How does a small protein grip a surface where negatively charged glutamates lie among tyrosine, phenylalanine and tryptophan rings? Covering the rings sheds water favorably, but burying a carboxylate without a partner is costly. This site on a bacterial Knr4/Smi1-like domain-containing protein poses that problem to a helical minibinder of 66 residues.

Target sequence: MNKTPFKDFDFSSFWDNNEYAQKYYIGTTPTDGQVKDIENELGYKLPQSYIALIKQCNGGEPVNTCFPTQIPTSWANNHITISGIMGIDKDKPYSLCGEMGNRFWIEEWGYPTIGIAICTTPSAGHDMIFLDYRKCGLAGEPSVVHIDEENDYKITTLAACFEEFIRGLVNSKDFES

Starting binder sequence: MLSKKEAAFQLNFLHLIARKLLKSGKLNPEIIKEIRKIVKKIKGKVGPKFFQKFLKKFKKLFKEYQ

Structure prediction before any mutation:
């Protein structure tokens, strides 16, 4: 048996369940067949931790939105911020294969074809969070990166895997001052 | 009232709609005029940097129409 994703993780306080999230992100709980169909459409195998997350809640806006960085990005000197985590319900615009999903960000916003756009940001397109499959291949465990459209799509590695990224999200109050 | 997040979504969605109309041959001067009215109405609801990037992409799309 593979390692259990998000062991001891408290999802009850993770999501900010608001009307905007319900309208643009939060889908119905996916079946295994729906996950497979999305993987086939994307051309990548989704991380087991991402699958676990979307089976708990299929997209949404987290309460903790910031991830520390060691180097500056166009967003900030010491962190990036996300708005939401995209699920796989195509009826939602902010979903991996929805109207404002991976294909839109790559084709219309010019993001590089290195994997899957998985988080939106407050810049509304001037930076994005991707699963990066370049080192692991289409069926491997991708790292999580920030891609900076404002800085010629500069790529900054945030975490070695999706679970580490999610566990590393901190409150925006940590960066107020 | 239209939030900044909602306004940014509407501009990105409008770009997608315009592309679909272009590809289907349904884009015409009257539709372009209506699209420009919507863009002008939303301009003040988003940050100026986002708006300038949106306009650049939007103008590129309309060059393909010509």
């Amino acid at each position: 048996m593979n390692k259990t994703p998000f062991k001891d993780f408290d999802f009850s306080s993770f999501w900010d369940n608001n009307e905007y999230a319900q309208k643009y992100y939060i889908g119905t709980t996916p079946t295994d067949g729906q996950v497979k169909d999305i993987e086939n459409e994307l051309g990548y195998k989704l991380p087991q931790s991402y699958i676990a997350l979307i089976k708990q809640c299929n997209g949404g806006e987290p309460v903790n939105t910031c991830f520390p960085t060691q180097i500056p990005t166009s967003w900030a000197n010491n962190h990036i911020t996300i708005s939401g985590i995209m699920g796989i319900d195509k009826d939602k615009p902010y979903s991996l294969c929805g109207e404002m999903g991976n294909r839109f960000w790559i084709e219309e916003w010019g993001y590089p074809t290195i994997g899957i756009a998985i988080c939106t940001t407050p810049s509304a397109g001037h930076d994005m969070i991707f699963l990066d499959y370049r080192k692991c291949g289409l069926a491997g465990e991708p790292s999580v990166v920030h891609i900076d459209e404002e800085n010629d799509y500069k790529i900054t590695t945030l975490a070695a895997c999706f679970e580490e990224f999610i566990r590393g999200l901190v409150n925006s109050k940590d960066f107020e001052s | 009232m239209l939030s900044k997040k909602e306004a940014a979504f509407q501009l990105n969605f409008l770009h997608l709609i315009a592309r679909k109309l272009l590809k289907s041959g349904k884009l015409n001067p009257e539709i372009i005029k209506e699209i420009r009215k919507i863009v002008k109405k939303i301009k003040g609801k988003v940050g100026p940097k986002f708006f300038q990037k949106f306009l650049k992409k939007f103008k590129k799309l309309f060059k393909e129409y010509q």

All structures here are predicted, and every binding outcome is computed from them rather than measured. Each step makes substitutions in the parent sequence, the best binder so far, and is compared with it.

## Step 1: Glu6Ile/Leu16His

With Glu6Ile/Leu16His, predicted binding is weaker. In the parent's first helix, Glu6 rests against target Tyr24 and Leu16 against target Glu99. The variant cannot be placed reliably on the target, so neither substitution can be singled out, and the parent sequence stays.

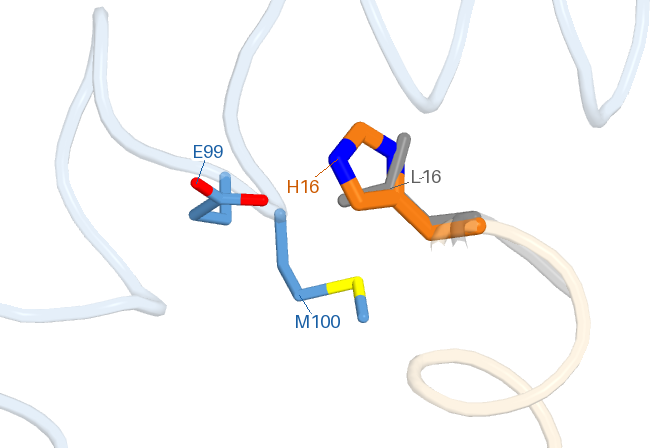
Leu16His is overlaid on the parent's pose near target Glu99 and Met100, with the old side chain gray, the new one orange and target residues blue. These views use one predicted model apiece and draw its polar contacts as dashes; a bond that most other predictions lack is treated as absent in the text.

## Step 2: Ala8Asn/His15Leu/Lys49His

Ala8Asn/His15Leu/Lys49His makes predicted binding much stronger. On helix 1, Asn8 settles against target Ala124, which alanine only grazes, while Leu15 gives up histidine's hydrogen bond to target Glu108. On helix 3, His49 loses lysine's salt bridge to target Glu150, but binder Lys53 takes over that pairing.

A closer fit at position 8 and the rearranged charges may both help, though their effects are not separated. All three substitutions enter the parent sequence.

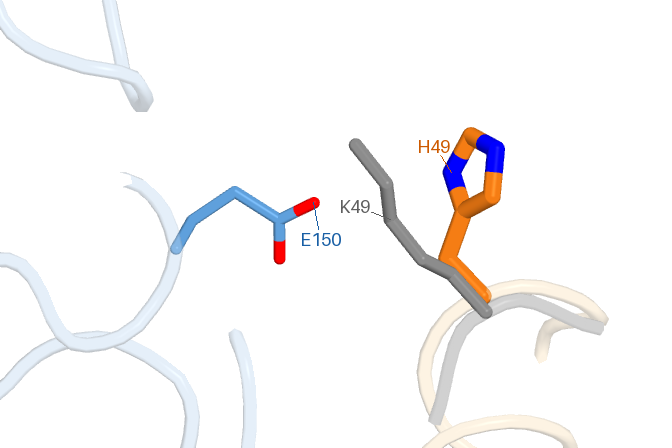
Lys49His is shown with target Glu150.

## Step 3: Asn8Glu/Phe9Trp/Arg19Tyr

Computed binding goes down sharply with Asn8Glu/Phe9Trp/Arg19Tyr. In the parent's helix 1, Asn8 meets target Ala124, Phe9 nestles among target Tyr24, Pro93, Tyr94 and Met100, and Arg19 forms a salt bridge with target Glu108. The variant has no dependable binding mode and is discarded. An added acid, an oversized ring and a lost positive charge are all plausible causes.

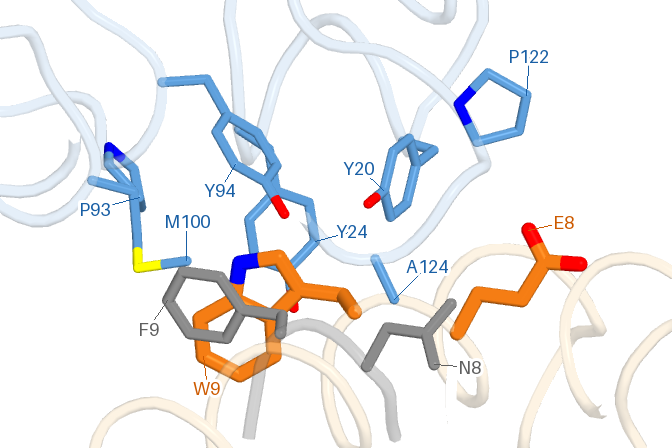
Phe9Trp and Asn8Glu appear among target residues including Tyr24, Pro93, Tyr94, Met100 and Ala124.

## Step 4: Arg19Lys/Phe50Asp

Arg19Lys/Phe50Asp is computed to be strongly unfavorable and is not kept. Its placement on the target is uncertain. Lysine could in principle preserve the pairing with target Glu108, whereas aspartate replaces the helix 3 ring that covers target Trp109 and Ala124. Putting a charge on that nonpolar patch seems the likelier problem, but neither change is tested alone.

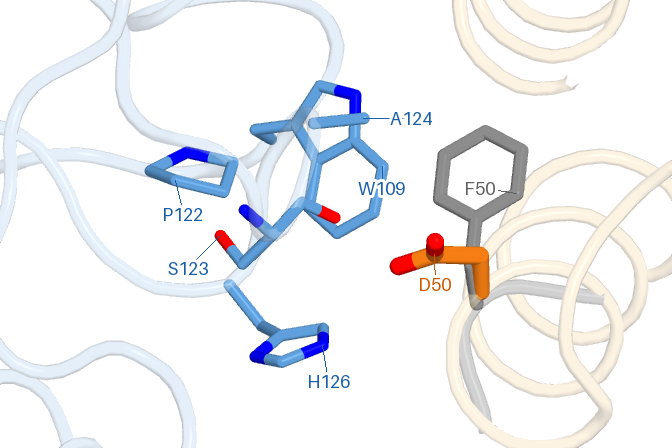
Phe50Asp is overlaid on the parent's pose beside target Trp109, Pro122, Ser123, Ala124 and His126.

## Step 5: Lys20Gln/Glu34Lys/Lys45Ala

Predicted binding is reduced by Lys20Gln/Glu34Lys/Lys45Ala, so the parent sequence stands. Neutral Gln20 loses the salt bridge from helix 1 to target Glu99. Positions 34 and 45, on helix 2, have no lasting target contact before or after.

Elsewhere, binder Phe50 shifts from target Trp109 and Ala124 to Ser123 and His126, and Trp109 trades contact with binder Lys53 for binder Asn12. Either the lost bridge or this repacking could be responsible.

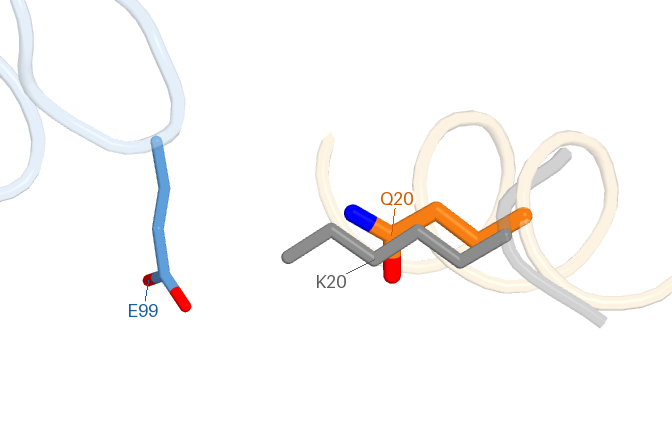
Lys20Gln is shown beside target Glu99.

## Step 6: Arg19Thr

With Arg19Thr alone, predicted binding is much weaker. Threonine still touches target Glu108 and makes a hydrogen bond to it, but the salt bridge is gone. A short neutral donor appears to be a poor replacement for a long cation on this acidic surface. Arg19 stays.

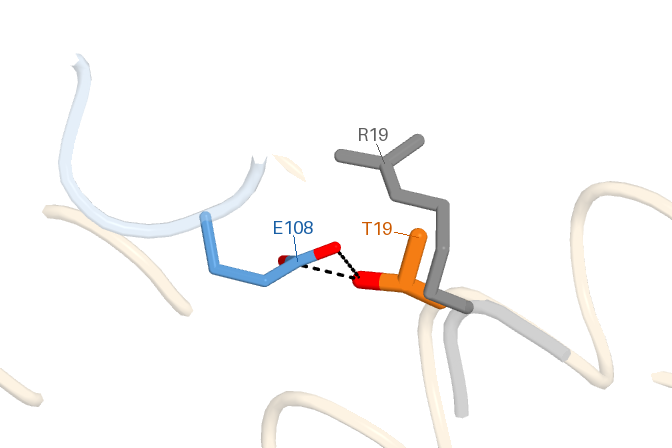
Arg19Thr is shown with target Glu108.

## Step 7: Asn12Met

Asn12Met sends computed binding steeply down. Asn12, on helix 1, lies against target Met100 and Phe104 and forms hydrogen bonds to Trp109 and the backbone of Ala124. Methionine touches target Met100, Trp105, Trp109 and Ala124 but makes neither bond.

Binder Glu6 and Leu15 gain contact with target Tyr24 and Trp109, respectively, while binder Lys53 leaves Trp109. Greasy as the pocket looks, it seems to need a polar partner, and Asn12 is retained.

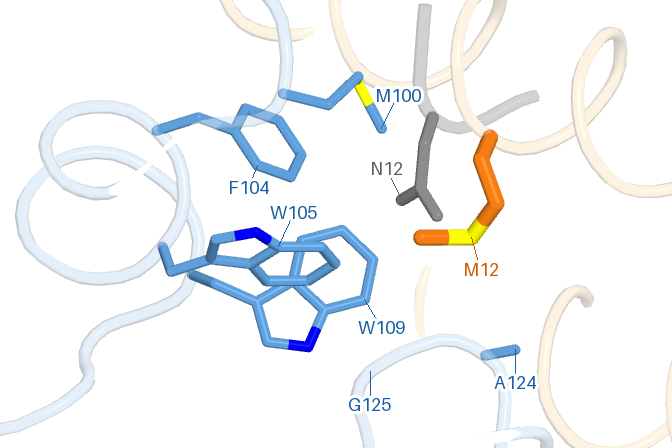
Asn12Met is surrounded by target Met100, Phe104, Trp105, Trp109, Ala124 and Gly125.

## Step 8: Lys23Arg/Lys57Arg

Predicted binding is improved by Lys23Arg/Lys57Arg. On helix 1, Arg23 keeps the salt bridge to target Glu107, although it approaches the like-charged target Arg103. On helix 3, Lys57 only leans on target Trp109, whereas Arg57 also pairs with Glu149 and forms hydrogen bonds to Tyr153 and the backbone of Glu108 and Trp109.

Arginine's broad guanidinium group can serve several acceptors at once, which plausibly explains the gain, though position 57 is not isolated. Both substitutions are carried forward.

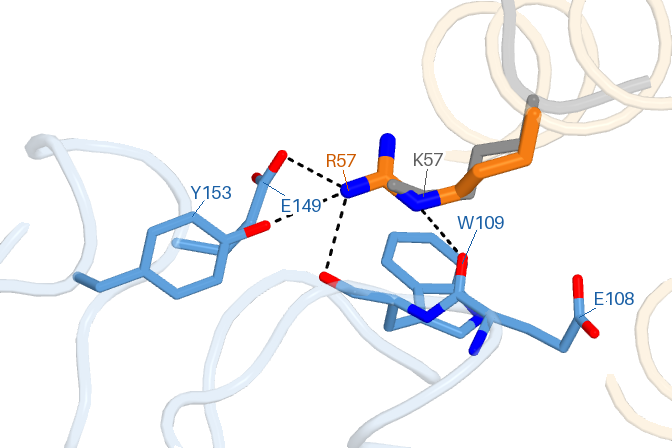
Lys57Arg is shown with target Glu108, Trp109, Glu149 and Tyr153.

## Step 9: Phe13Leu

Phe13Leu is computed to be unfavorable. Phe13, on helix 1, only brushes target Glu99 and Met100, while leucine sits more firmly against Met100. These contacts do not explain the loss. The parent sequence keeps phenylalanine.

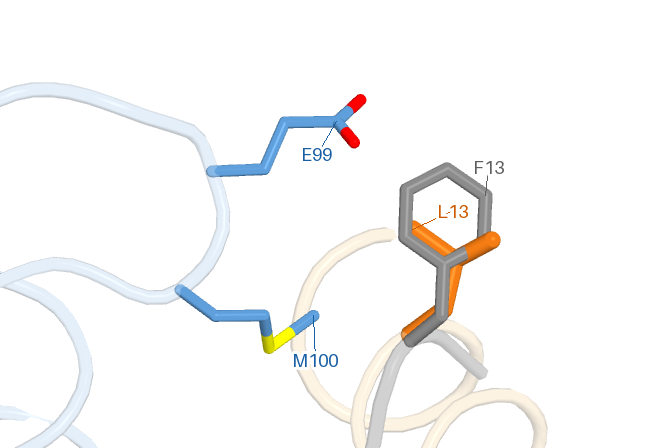
Phe13Leu is shown near target Glu99 and Met100.

## Step 10: Lys5Glu

Predicted binding is greatly reduced with Lys5Glu. Near the start of helix 1, Lys5 lies along target Tyr20 and forms a salt bridge with target Glu61. The variant yields no trustworthy pose, but reversing the charge would be expected to turn that attraction into repulsion. Lys5 remains.

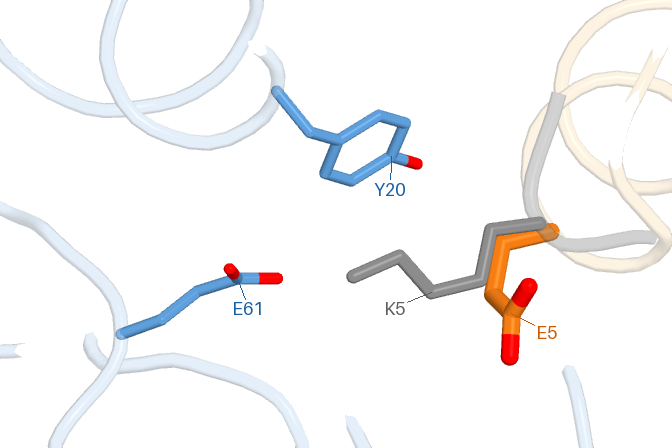
Lys5Glu is shown with target Tyr20 and Glu61.

## Step 11: Lys5Glu/Phe13Leu

For Lys5Glu/Phe13Leu, predicted binding is far weaker, and the pair is dropped. With the binder's position unresolved, no new contacts can be read. Leu13 apparently does not make up for removing the positive partner of target Glu61.

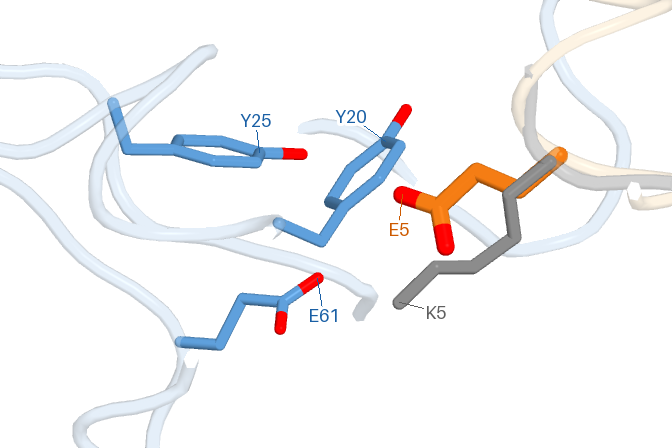
Lys5Glu is overlaid on the parent's pose near target Tyr20, Tyr25 and Glu61.

## Step 12: Lys5Glu/Phe13Leu/Arg57Lys

Lys5Glu/Phe13Leu/Arg57Lys is computed to be highly unfavorable. Glu5 still touches target Tyr20 but sits near the like charge of Glu61, and Leu13 meets target Met100. Lys57 holds on to target Trp109 and Glu149 while losing arginine's hydrogen bonds to the target backbone and Tyr153. Repulsion and lost bonds probably both contribute, and none of these substitutions is kept.

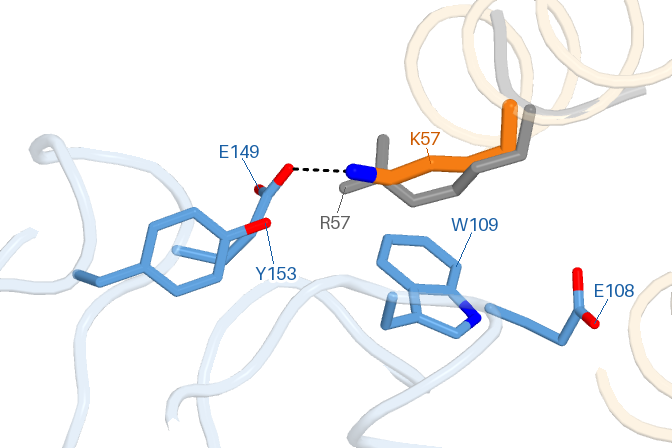
Arg57Lys appears beside target Glu108, Trp109, Glu149 and Tyr153.

## Step 13: Glu6Asp

Computed binding goes down with Glu6Asp. In the current parent, Glu6 lies against target Tyr20 and Tyr24; aspartate exchanges that packing for a hydrogen bond to Tyr24. Since the charge is the same, glutamate's extra methylene may matter for reaching the rings. Glu6 stays.

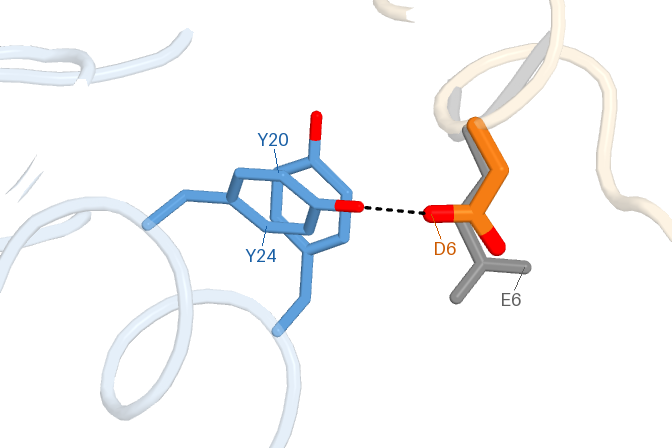
Glu6Asp is shown with target Tyr20 and Tyr24.

## Step 14: Phe54Ile

Phe54Ile is computed to be favorable. On helix 3, Phe54 scarcely reaches target Trp109, whereas isoleucine fits against it. Binder Asn12 also shifts its packing from target Trp109 to Trp105. The smaller, branched side chain may simply match the space better, and it joins the parent sequence.

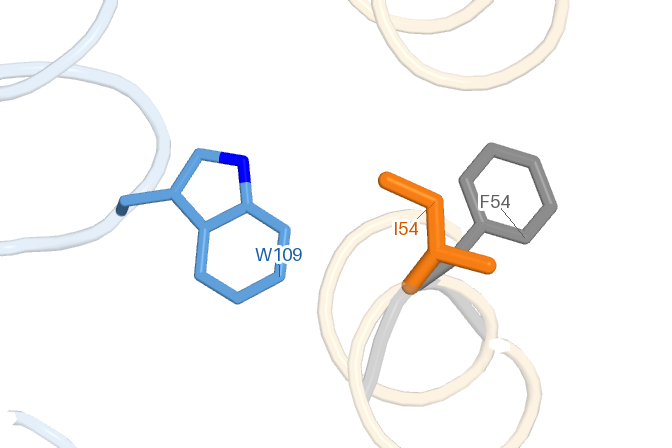
Phe54Ile is shown beside target Trp109.

## Step 15: Lys5Glu/Lys20Gln/Ile42Leu

With Lys5Glu/Lys20Gln/Ile42Leu, predicted binding is weaker, and the variant is set aside. Glu5 stays against target Tyr20 and adds a backbone hydrogen bond to it, but faces target Glu61 with a like charge. Gln20 loses the bridge to target Glu99, and position 42 on helix 2 remains out of steady contact. The lost charge pairs probably account for the decline, but the contacts do not establish why it is milder than with Lys5Glu alone.

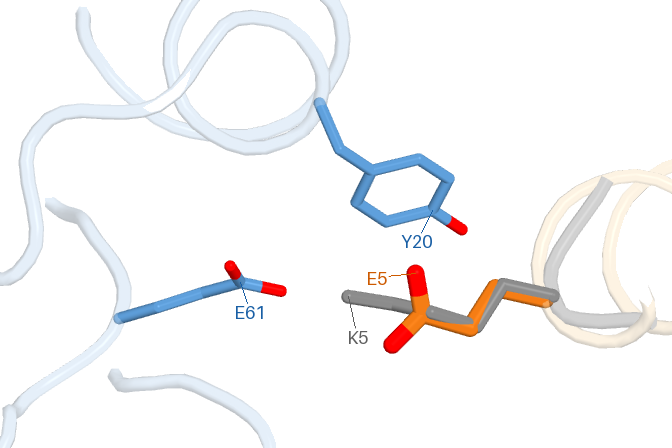
Lys5Glu appears next to target Tyr20 and Glu61.

## The resulting design

The best design comes from step 14 and carries Ala8Asn/His15Leu/Lys23Arg/Lys49His/Phe54Ile/Lys57Arg. Its predicted binding is much stronger than the starting binder's, and its interface is modelled with confidence.

Final binder sequence: MLSKKEANFQLNFLLLIARKLLRSGKLNPEIIKEIRKIVKKIKGKVGPHFFQKILKRFKKLFKEYQ

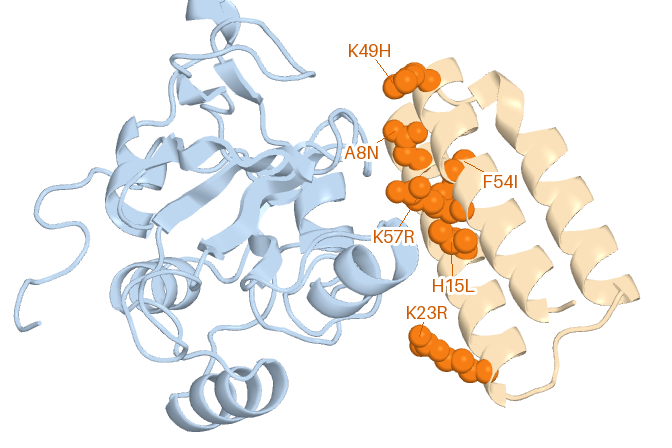
The final complex shows the target in pale blue and the binder in pale orange, with side chains that differ from the start as orange spheres.

The predictions favor long, positive side chains on helices 1 and 3 opposite the target's acids. Binder Lys5, Arg19, Lys20 and Arg23 pair with target Glu61, Glu108, Glu99 and Glu107, respectively. Binder Lys53 bridges target Glu149 and Glu150, and binder Arg57 combines a bridge to Glu149 with hydrogen bonds to the target backbone.

Between these charges, the favored binder has Phe9 in the target's tyrosine-lined patch, Phe50 and Ile54 against target Trp109, and a small hydrogen-bonding amide, Asn12, in the hydrophobic pocket. Its Asn8 covers target Ala124, and the predictions prefer glutamate to aspartate at binder position 6 and phenylalanine to leucine at 13.

They argue most clearly against reversing the charge at binder position 5, a short neutral residue at 19 and a nonpolar replacement at 12. An acid at 8 or 50, a larger ring at 9 and a neutral residue at 20 also look risky, though that evidence comes only from combined substitutions.